Nanobody variants against a phage head-tail joining protein

The target is a phage head-tail joining protein: MFDTRIEILEYRQMRDEYNDRTQELMRVAVCYAQRTESGGRENLYAGRIVHENEVVYTIRYREGLRAGMIVNDGGAQHRITSIHAEGRRWRLHLKTMKSDAES

The starting nanobody, numbered sequentially along its chain: EVQLLESGGGEVQPGGSLRLSCAASGFTVSSYNMSWYRQAPGKQREWVSEILRSGGTLYAESVKGRFTISRDNAKNTLYLQMSSLRAEDTAVYYCAKRVWRRGGRLVLHWGQGTLVTVKP

Backbone model:
């Protein structure tokens, strides 16, 4: 069921080699997830259709996850848009949207 | 030199609207994924929205349907149109770009922020 290994990443404040503060993308968890793809949703924006690529990652409950964190799934990055709990401290459903890995 | 200058913040009643701007210099806005973050007093900075190089847009569930991210390439400016504002939207808002640094690190570069206050 939970057969997809994912990394969960977050921007965190660090000091660089020049002792300046930076916000760097850090791995905060590694876990196994059930990956569920949702169908795309068509949106009309500036006269063109933009499809949403939504993927839900279901994991065992853990604390400390927030919207805006990034799921790394085999090199593909997905931004968490919302987190929904199932049961009392049983499972989390991470709703995500694919984002560009390189910017 | 890369700079991001946010503006458009102010005081507004609940249910009101504001448009935030982020004037960029030293780089082309459309060449990068661009984001809005916000930070309320005493809280961690939280992600709000993102526009991808491709033009795709992403929103935190808490603002979806109320906020719209966009960009104007001719003015090299990022926007956040905020509507149906609530007290919990009160925060300093920052625009940010993702930057690939040497050593393979991915970091955020951002501006000074603009304050949005939604009065009770």
């Amino acid at each position: 069921m939970f057969d997809t290994r994912i990394e969960i990443l977050e921007y965190r404040q660090m000091r660089d080699e020049y002792n300046d503060r930076t916000q760097e993308l850090m791995r905060v968890a590694v876990c196994y997830a059930q990956r569920t793809e949702s169908g795309g949703r068509e949106n009309l924006y500036a006269g063109r259709i933009v499809h949403e690529n939504e993927v839900v990652y279901t994991i065992r409950y853990r604390e400390g996850l927030r919207a805006g964190m990034i799921v790394n799934d085999g090199g593909a990055q997905h931004r968490i848009t919302s987190i929904h709990a199932e049961g009392r401290r049983w499972r989390l459903h991470l709703k995500t949207m694919k984002s560009d890995a390189e910017s | 030199e890369v700079q991001l200058l946010e503006s458009g913040g102010g005081e507004v009643q609940p249910g009101g609207s504001l448009r935030l701007s982020c004037a960029a210099s030293g780089f082309t806005v459309s060449s990068y994924n661009m984001s809005w973050y916000r930070q309320a007093p005493g809280k961690q900075r939280e992600w709000v929205s993102e526009i991808l190089r491709s033009g795709g847009t992403l929103y935190a569930e808490s603002v979806k349907g109320r906020f719209t991210i966009s960009r104007d390439n001719a003015k090299n400016t990022l926007y956040l149109q905020m509507s149906s504002l609530r007290a919990e939207d009160t925060a300093v808002y920052y625009c940010a770009k993702r930057v690939w640094r040497r050593g393979g690190r991915l970091v955020l570069h951002w501006g000074q922020g603009t304050l949005v206050t939604v009065k009770p």

Every verdict on binding here, like every structure, comes from a computed model of the interface and not from measurement.

Step 1 makes the change L58F in the binder's CDR2, where the leucine rests against target R79 and M97. Our model suggests that L58F severely hinders recognition of the target. The variant has no reliable bound position, possibly because a rigid aromatic ring is too bulky beside those two long side chains. The starting sequence remains the working design.

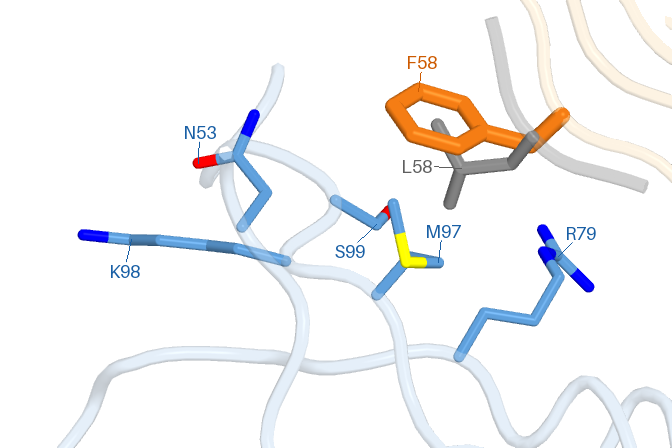
L58F near target R79 and M97, with the old side chain in gray, the new one in orange and target residues in blue. In every panel, a dashed line is a polar contact in that particular model; the text follows the consensus of the predictions, so the two can differ.

Step 2 is E50L, also in CDR2, replacing a glutamate that forms a salt bridge with target R79. Following E50L, the binder is expected to hold the target far less tightly. No dependable complex emerges. Leucine can neither balance the arginine's charge nor accept its hydrogen bonds, which probably explains the drop. E50 stays.

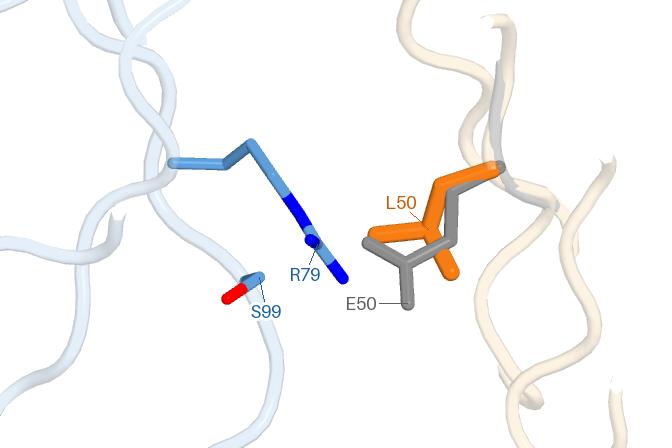
E50L laid onto the working design's pose, beside target R79 and S99.

Step 3 tries L108I in CDR3. This leucine lies against target Y11 and Q23, and its backbone hydrogen bonds to that of Q23. When L108I is introduced, the predicted complex is much weaker, and its geometry is uncertain. Isoleucine is just as large but branches at the beta carbon, next to the main chain, where it may disturb both the packing and the backbone pairing. The change is dropped.

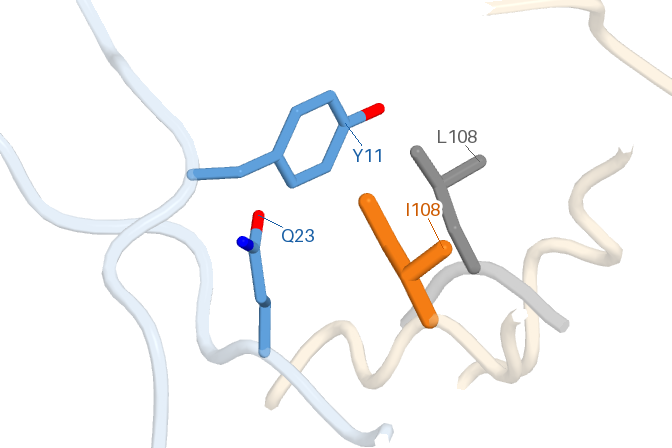
L108I with target Y11 and Q23.

Step 4 combines L52Y+L108F. In CDR2, L52 touches target S99, while L108 has its contacts with target Y11 and Q23. The pair is worth a look because it impairs predicted binding, though less drastically than L108I. The binder cannot be placed with confidence. Either ring may be too large for its site, but their effects cannot be separated, and both leucines stay.

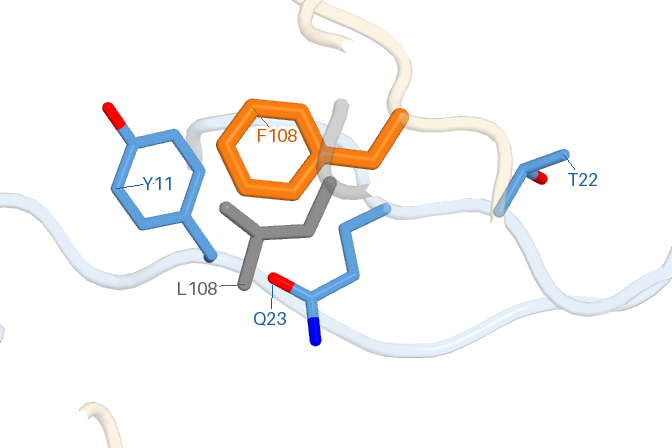
L108F with target Y11, T22 and Q23.

Step 5 makes R105I+V107T in CDR3. R105 forms salt bridges with target E17 and E24, and V107 sits against target Q23 and E24. This variant is predicted to be far better able to bind the target. I105 now leans on E24, and T107 keeps both of valine's contacts. Elsewhere, the backbone of binder R45 gains a hydrogen bond to target R66, binder R101 loses its salt bridge to target D16, and L108 stops packing against target Q23. Isoleucine may suit the nonpolar stem of E24, and threonine adds a hydroxyl among polar neighbours while keeping valine's shape. Neither can be credited alone, and both enter the working design.

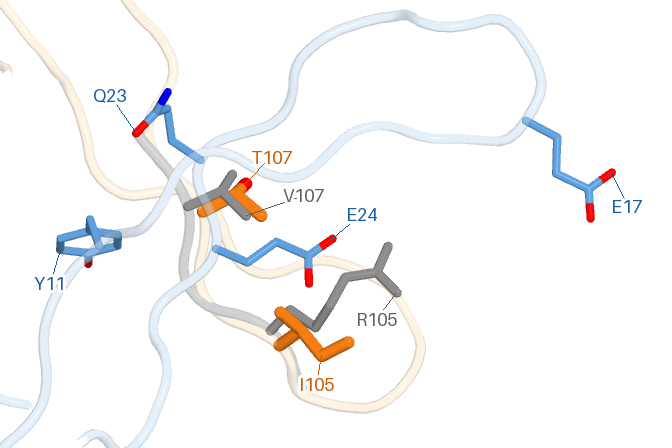
R105I+V107T with target Y11, E17, Q23 and E24.

Step 6 evaluates S35Q in CDR1, where the serine only grazes target R79. The resulting binder is modelled as about as tight as the working design. The longer glutamine reaches R79 with a hydrogen bond, but the cost of ordering a flexible side chain and stripping its water may cancel the benefit. S35 is retained.

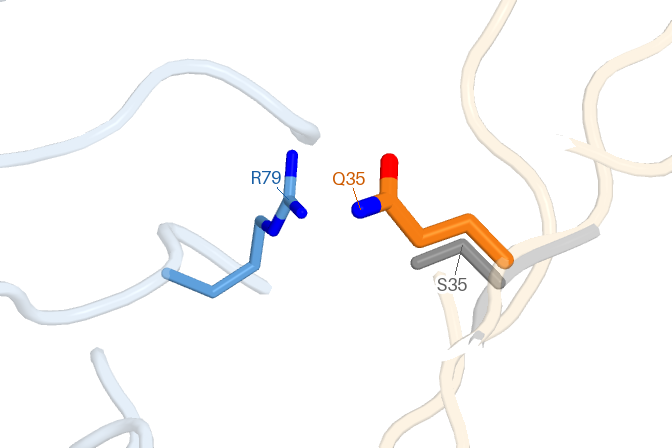
S35Q beside target R79.

Step 7 is L58I, at the CDR2 leucine that meets target R79 and M97. Our model suggests that L58I enhances recognition of the target. In this structure isoleucine packs against M97 alone, so the contacts do not explain the gain. Its compact aliphatic shape may simply fit better than either leucine or phenylalanine. I58 is carried forward.

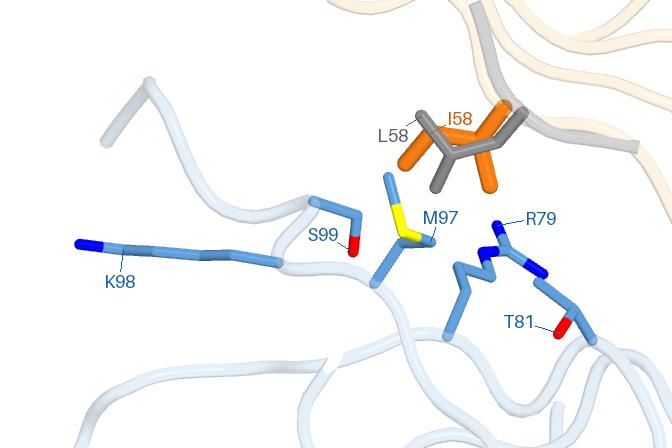
L58I among target R79, T81 and M97.

Step 8 applies L108I to the updated working design, in which the leucine touches target Y11 and pairs its backbone with target Q23. Following this change, the binder is expected to bind far less tightly. Again it finds no convincing placement, which suggests that the problem is local to position 108 and is not relieved by the changes at 105 and 107. L108 stays.

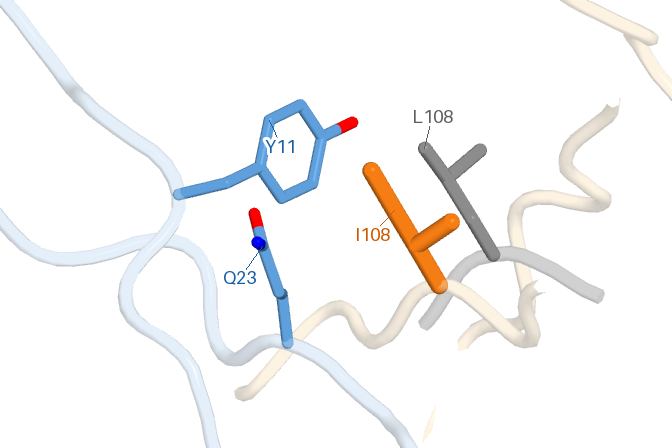
L108I in the updated design, with target Y11 and Q23.

Step 9 pairs I58T+R98F. I58 contacts target M97, and R98 in CDR3 hydrogen bonds to target Y11 and Q77. When the pair is introduced, the computed complex is much weaker, with no trustworthy arrangement to inspect. Phenylalanine cannot replace arginine's hydrogen bonds, and threonine offers the methionine less nonpolar surface. Either could be responsible, and neither is kept.

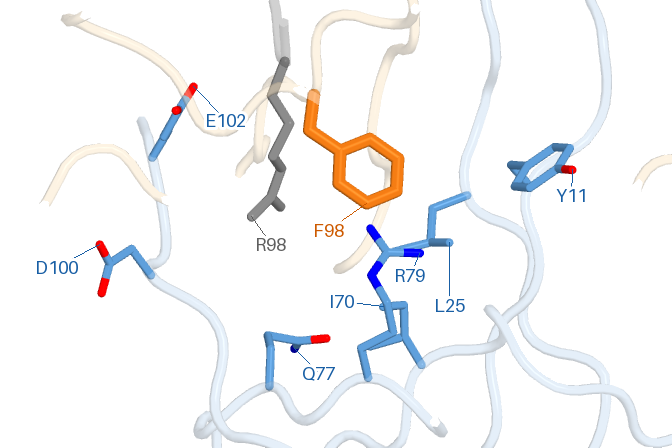
R98F among target Y11, Q77, R79, D100 and E102.

Step 10 tries L108T, at the leucine that lies on target Y11 and bonds to the backbone of target Q23. The change is notable for sharply impairing predicted binding. The bound position is unresolved. Threonine shares isoleucine's early branch and is also smaller and more polar, so it probably covers the tyrosine poorly. The working design is unchanged.

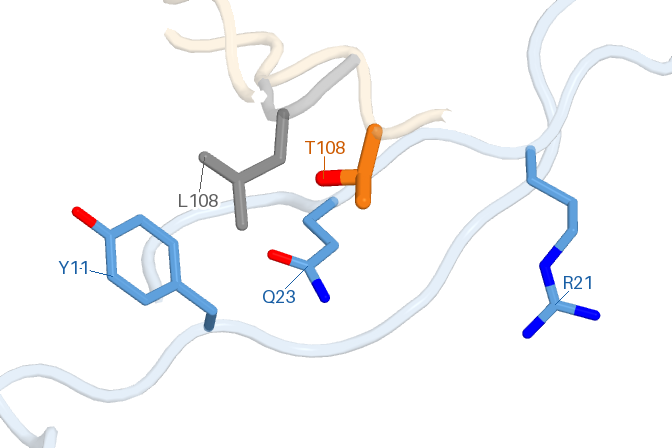
L108T with target Y11, R21 and Q23.

Step 11 makes L52D+I105H, replacing side chains that rest on target S99 and E24, respectively. The variant is expected to leave the binder much less able to bind the target, and it yields no reliable complex. Aspartate may be repelled by the acidic target loop carrying D100 and E102, or histidine may fail to reproduce isoleucine's packing. Both changes are discarded.

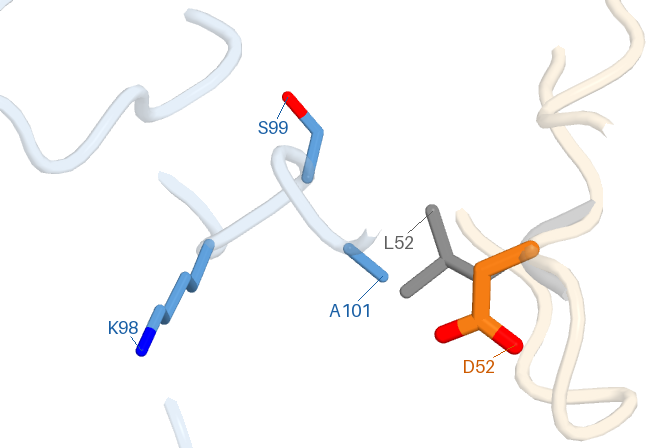
L52D laid onto the working design's pose, near target K98, S99 and A101.

Step 12 evaluates L108H, again replacing the leucine in contact with target Y11 and the Q23 backbone. The result is modelled as a far looser binder than the working design. Histidine still touches Y11, but the backbone hydrogen bond to Q23 is gone, and binder T107 comes away from target E24. Binder E50 and R98 gain hydrogen bonds to target S99, while R98 moves close to the like charge of target R79. Touching Y11 is apparently not enough, and leucine may also hold the main chain in position to pair with the target strand. L108 is kept.

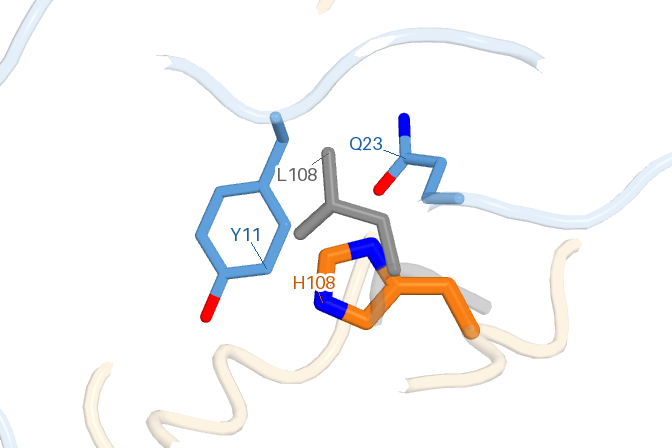
L108H with target Y11 and Q23.

Step 13 is N33P+E50V. N33 in CDR1 lies against target E102 and hydrogen bonds to it through the binder backbone, while E50 pairs with target R79. Our model suggests that the combination greatly hinders recognition of the target. No clear binding mode remains. Proline lacks a backbone NH to donate, and valine removes the negative charge, as leucine did at this position. The lost salt bridge might be enough, so the proline's share is unknown. Neither change is adopted.

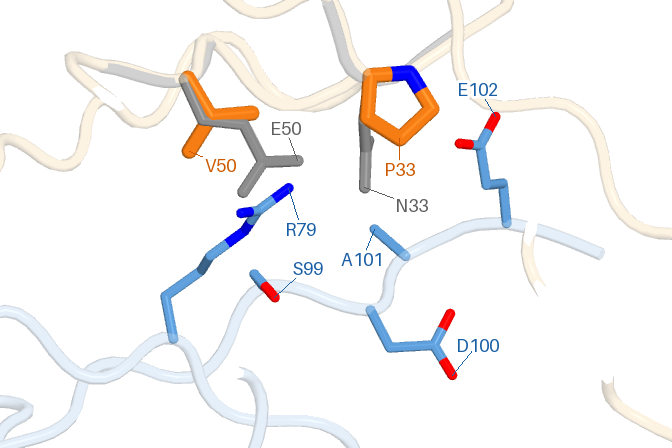
N33P+E50V laid onto the working design's pose, with target R79, S99, D100 and E102.

Step 14 combines V99G+L106I in CDR3. V99 has no consistent contact with the target, while L106 meets target L25 through both side-chain packing and a backbone hydrogen bond. Following these changes, the binder is predicted to bind more tightly. I106 preserves both interactions and also reaches target Y11. Binder R45 gains a hydrogen bond to target Q23, and binder R101 touches target D16 and forms a salt bridge with E17, while T107 loses its packing on target Q23 and E24. Isoleucine's preference for an extended backbone may support the strand pairing, and glycine may let the loop settle, but neither is tested alone. Both join the working design.

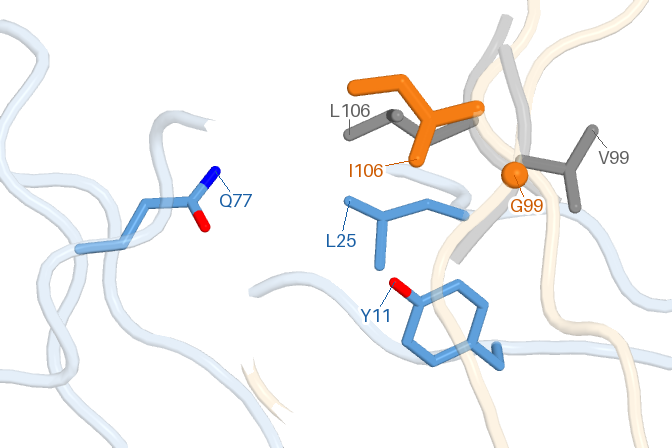
V99G+L106I with target Y11, L25 and Q77.

Step 15 tries E50Y+T107L. E50 holds the salt bridge to target R79, and T107 now only brushes target Y11, Q23 and E24. When both are introduced, the modelled complex is far weaker and its contacts cannot be read reliably. Losing the charge at 50 is the likely cause, in line with E50L, although the larger leucine at 107 may contribute. The pair is dropped.

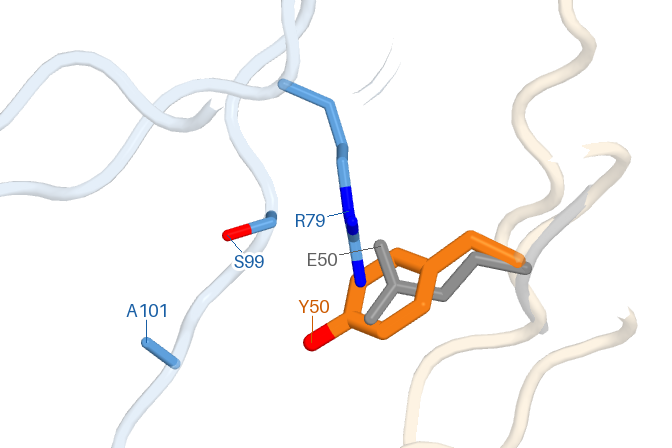
E50Y laid onto the working design's pose, near target R79, S99 and A101.

Step 16 makes L52T, at the CDR2 leucine lying against target S99. L52T is worth a look because it improves predicted binding. Threonine packs against target D100 and hydrogen bonds to it, and binder E50 gains a hydrogen bond to target S99. A small, neutral hydrogen-bond donor seems to suit this polar, acidic loop better than leucine does. T52 is carried forward.

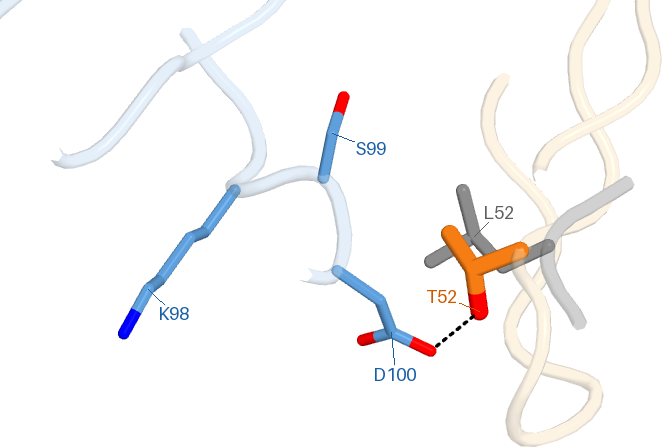
L52T with target K98, S99 and D100.

The best design overall carries L52T+L58I+V99G+R105I+L106I+V107T and is predicted to bind far better than the start, with a confidently modelled interface.

Its sequence is: EVQLLESGGGEVQPGGSLRLSCAASGFTVSSYNMSWYRQAPGKQREWVSEITRSGGTIYAESVKGRFTISRDNAKNTLYLQMSSLRAEDTAVYYCAKRGWRRGGIITLHWGQGTLVTVKP

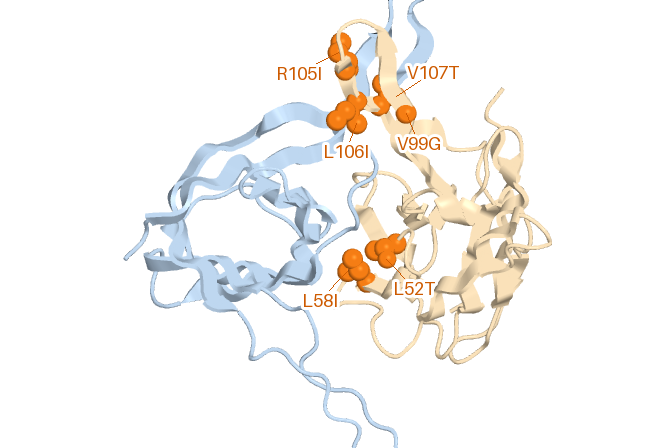
The whole final complex, with the target in pale blue, the binder in pale orange and the side chains that differ from the start as orange spheres.

Against this target, the predictions favor a binder that surrounds target R79. Binder E50 supplies the opposite charge, S35 and Y37 add hydrogen bonds, and W47 and I58 pack alongside. Position 58, which also meets target M97, does best with a medium-sized aliphatic side chain. The binder framework extends this patch, with E61 pairing to the backbone of target T81, and Q44 and R45 bonding to target R66.

In CDR3, the predictions favor backbone pairing of binder I106 and L108 with target L25 and Q23, with their nonpolar side chains on target L25 and Y11. Binder R98 provides polar contacts to target Y11, Q77 and E102. I105 with T107, and G99 with I106, are supported only as pairs. Facing the acidic target loop, small neutral donors look suitable: binder T52 and S54 engage D100, and binder N33 engages D100 and E102.

The changes to avoid, on these predictions, are removing the glutamate at binder position 50, placing phenylalanine at 58, and replacing leucine at 108, even with isoleucine. Tyrosine or aspartate at 52, proline at 33, threonine at 58, phenylalanine at 98 and leucine at 107 appear only in unfavorable pairs, so the case against each is less certain.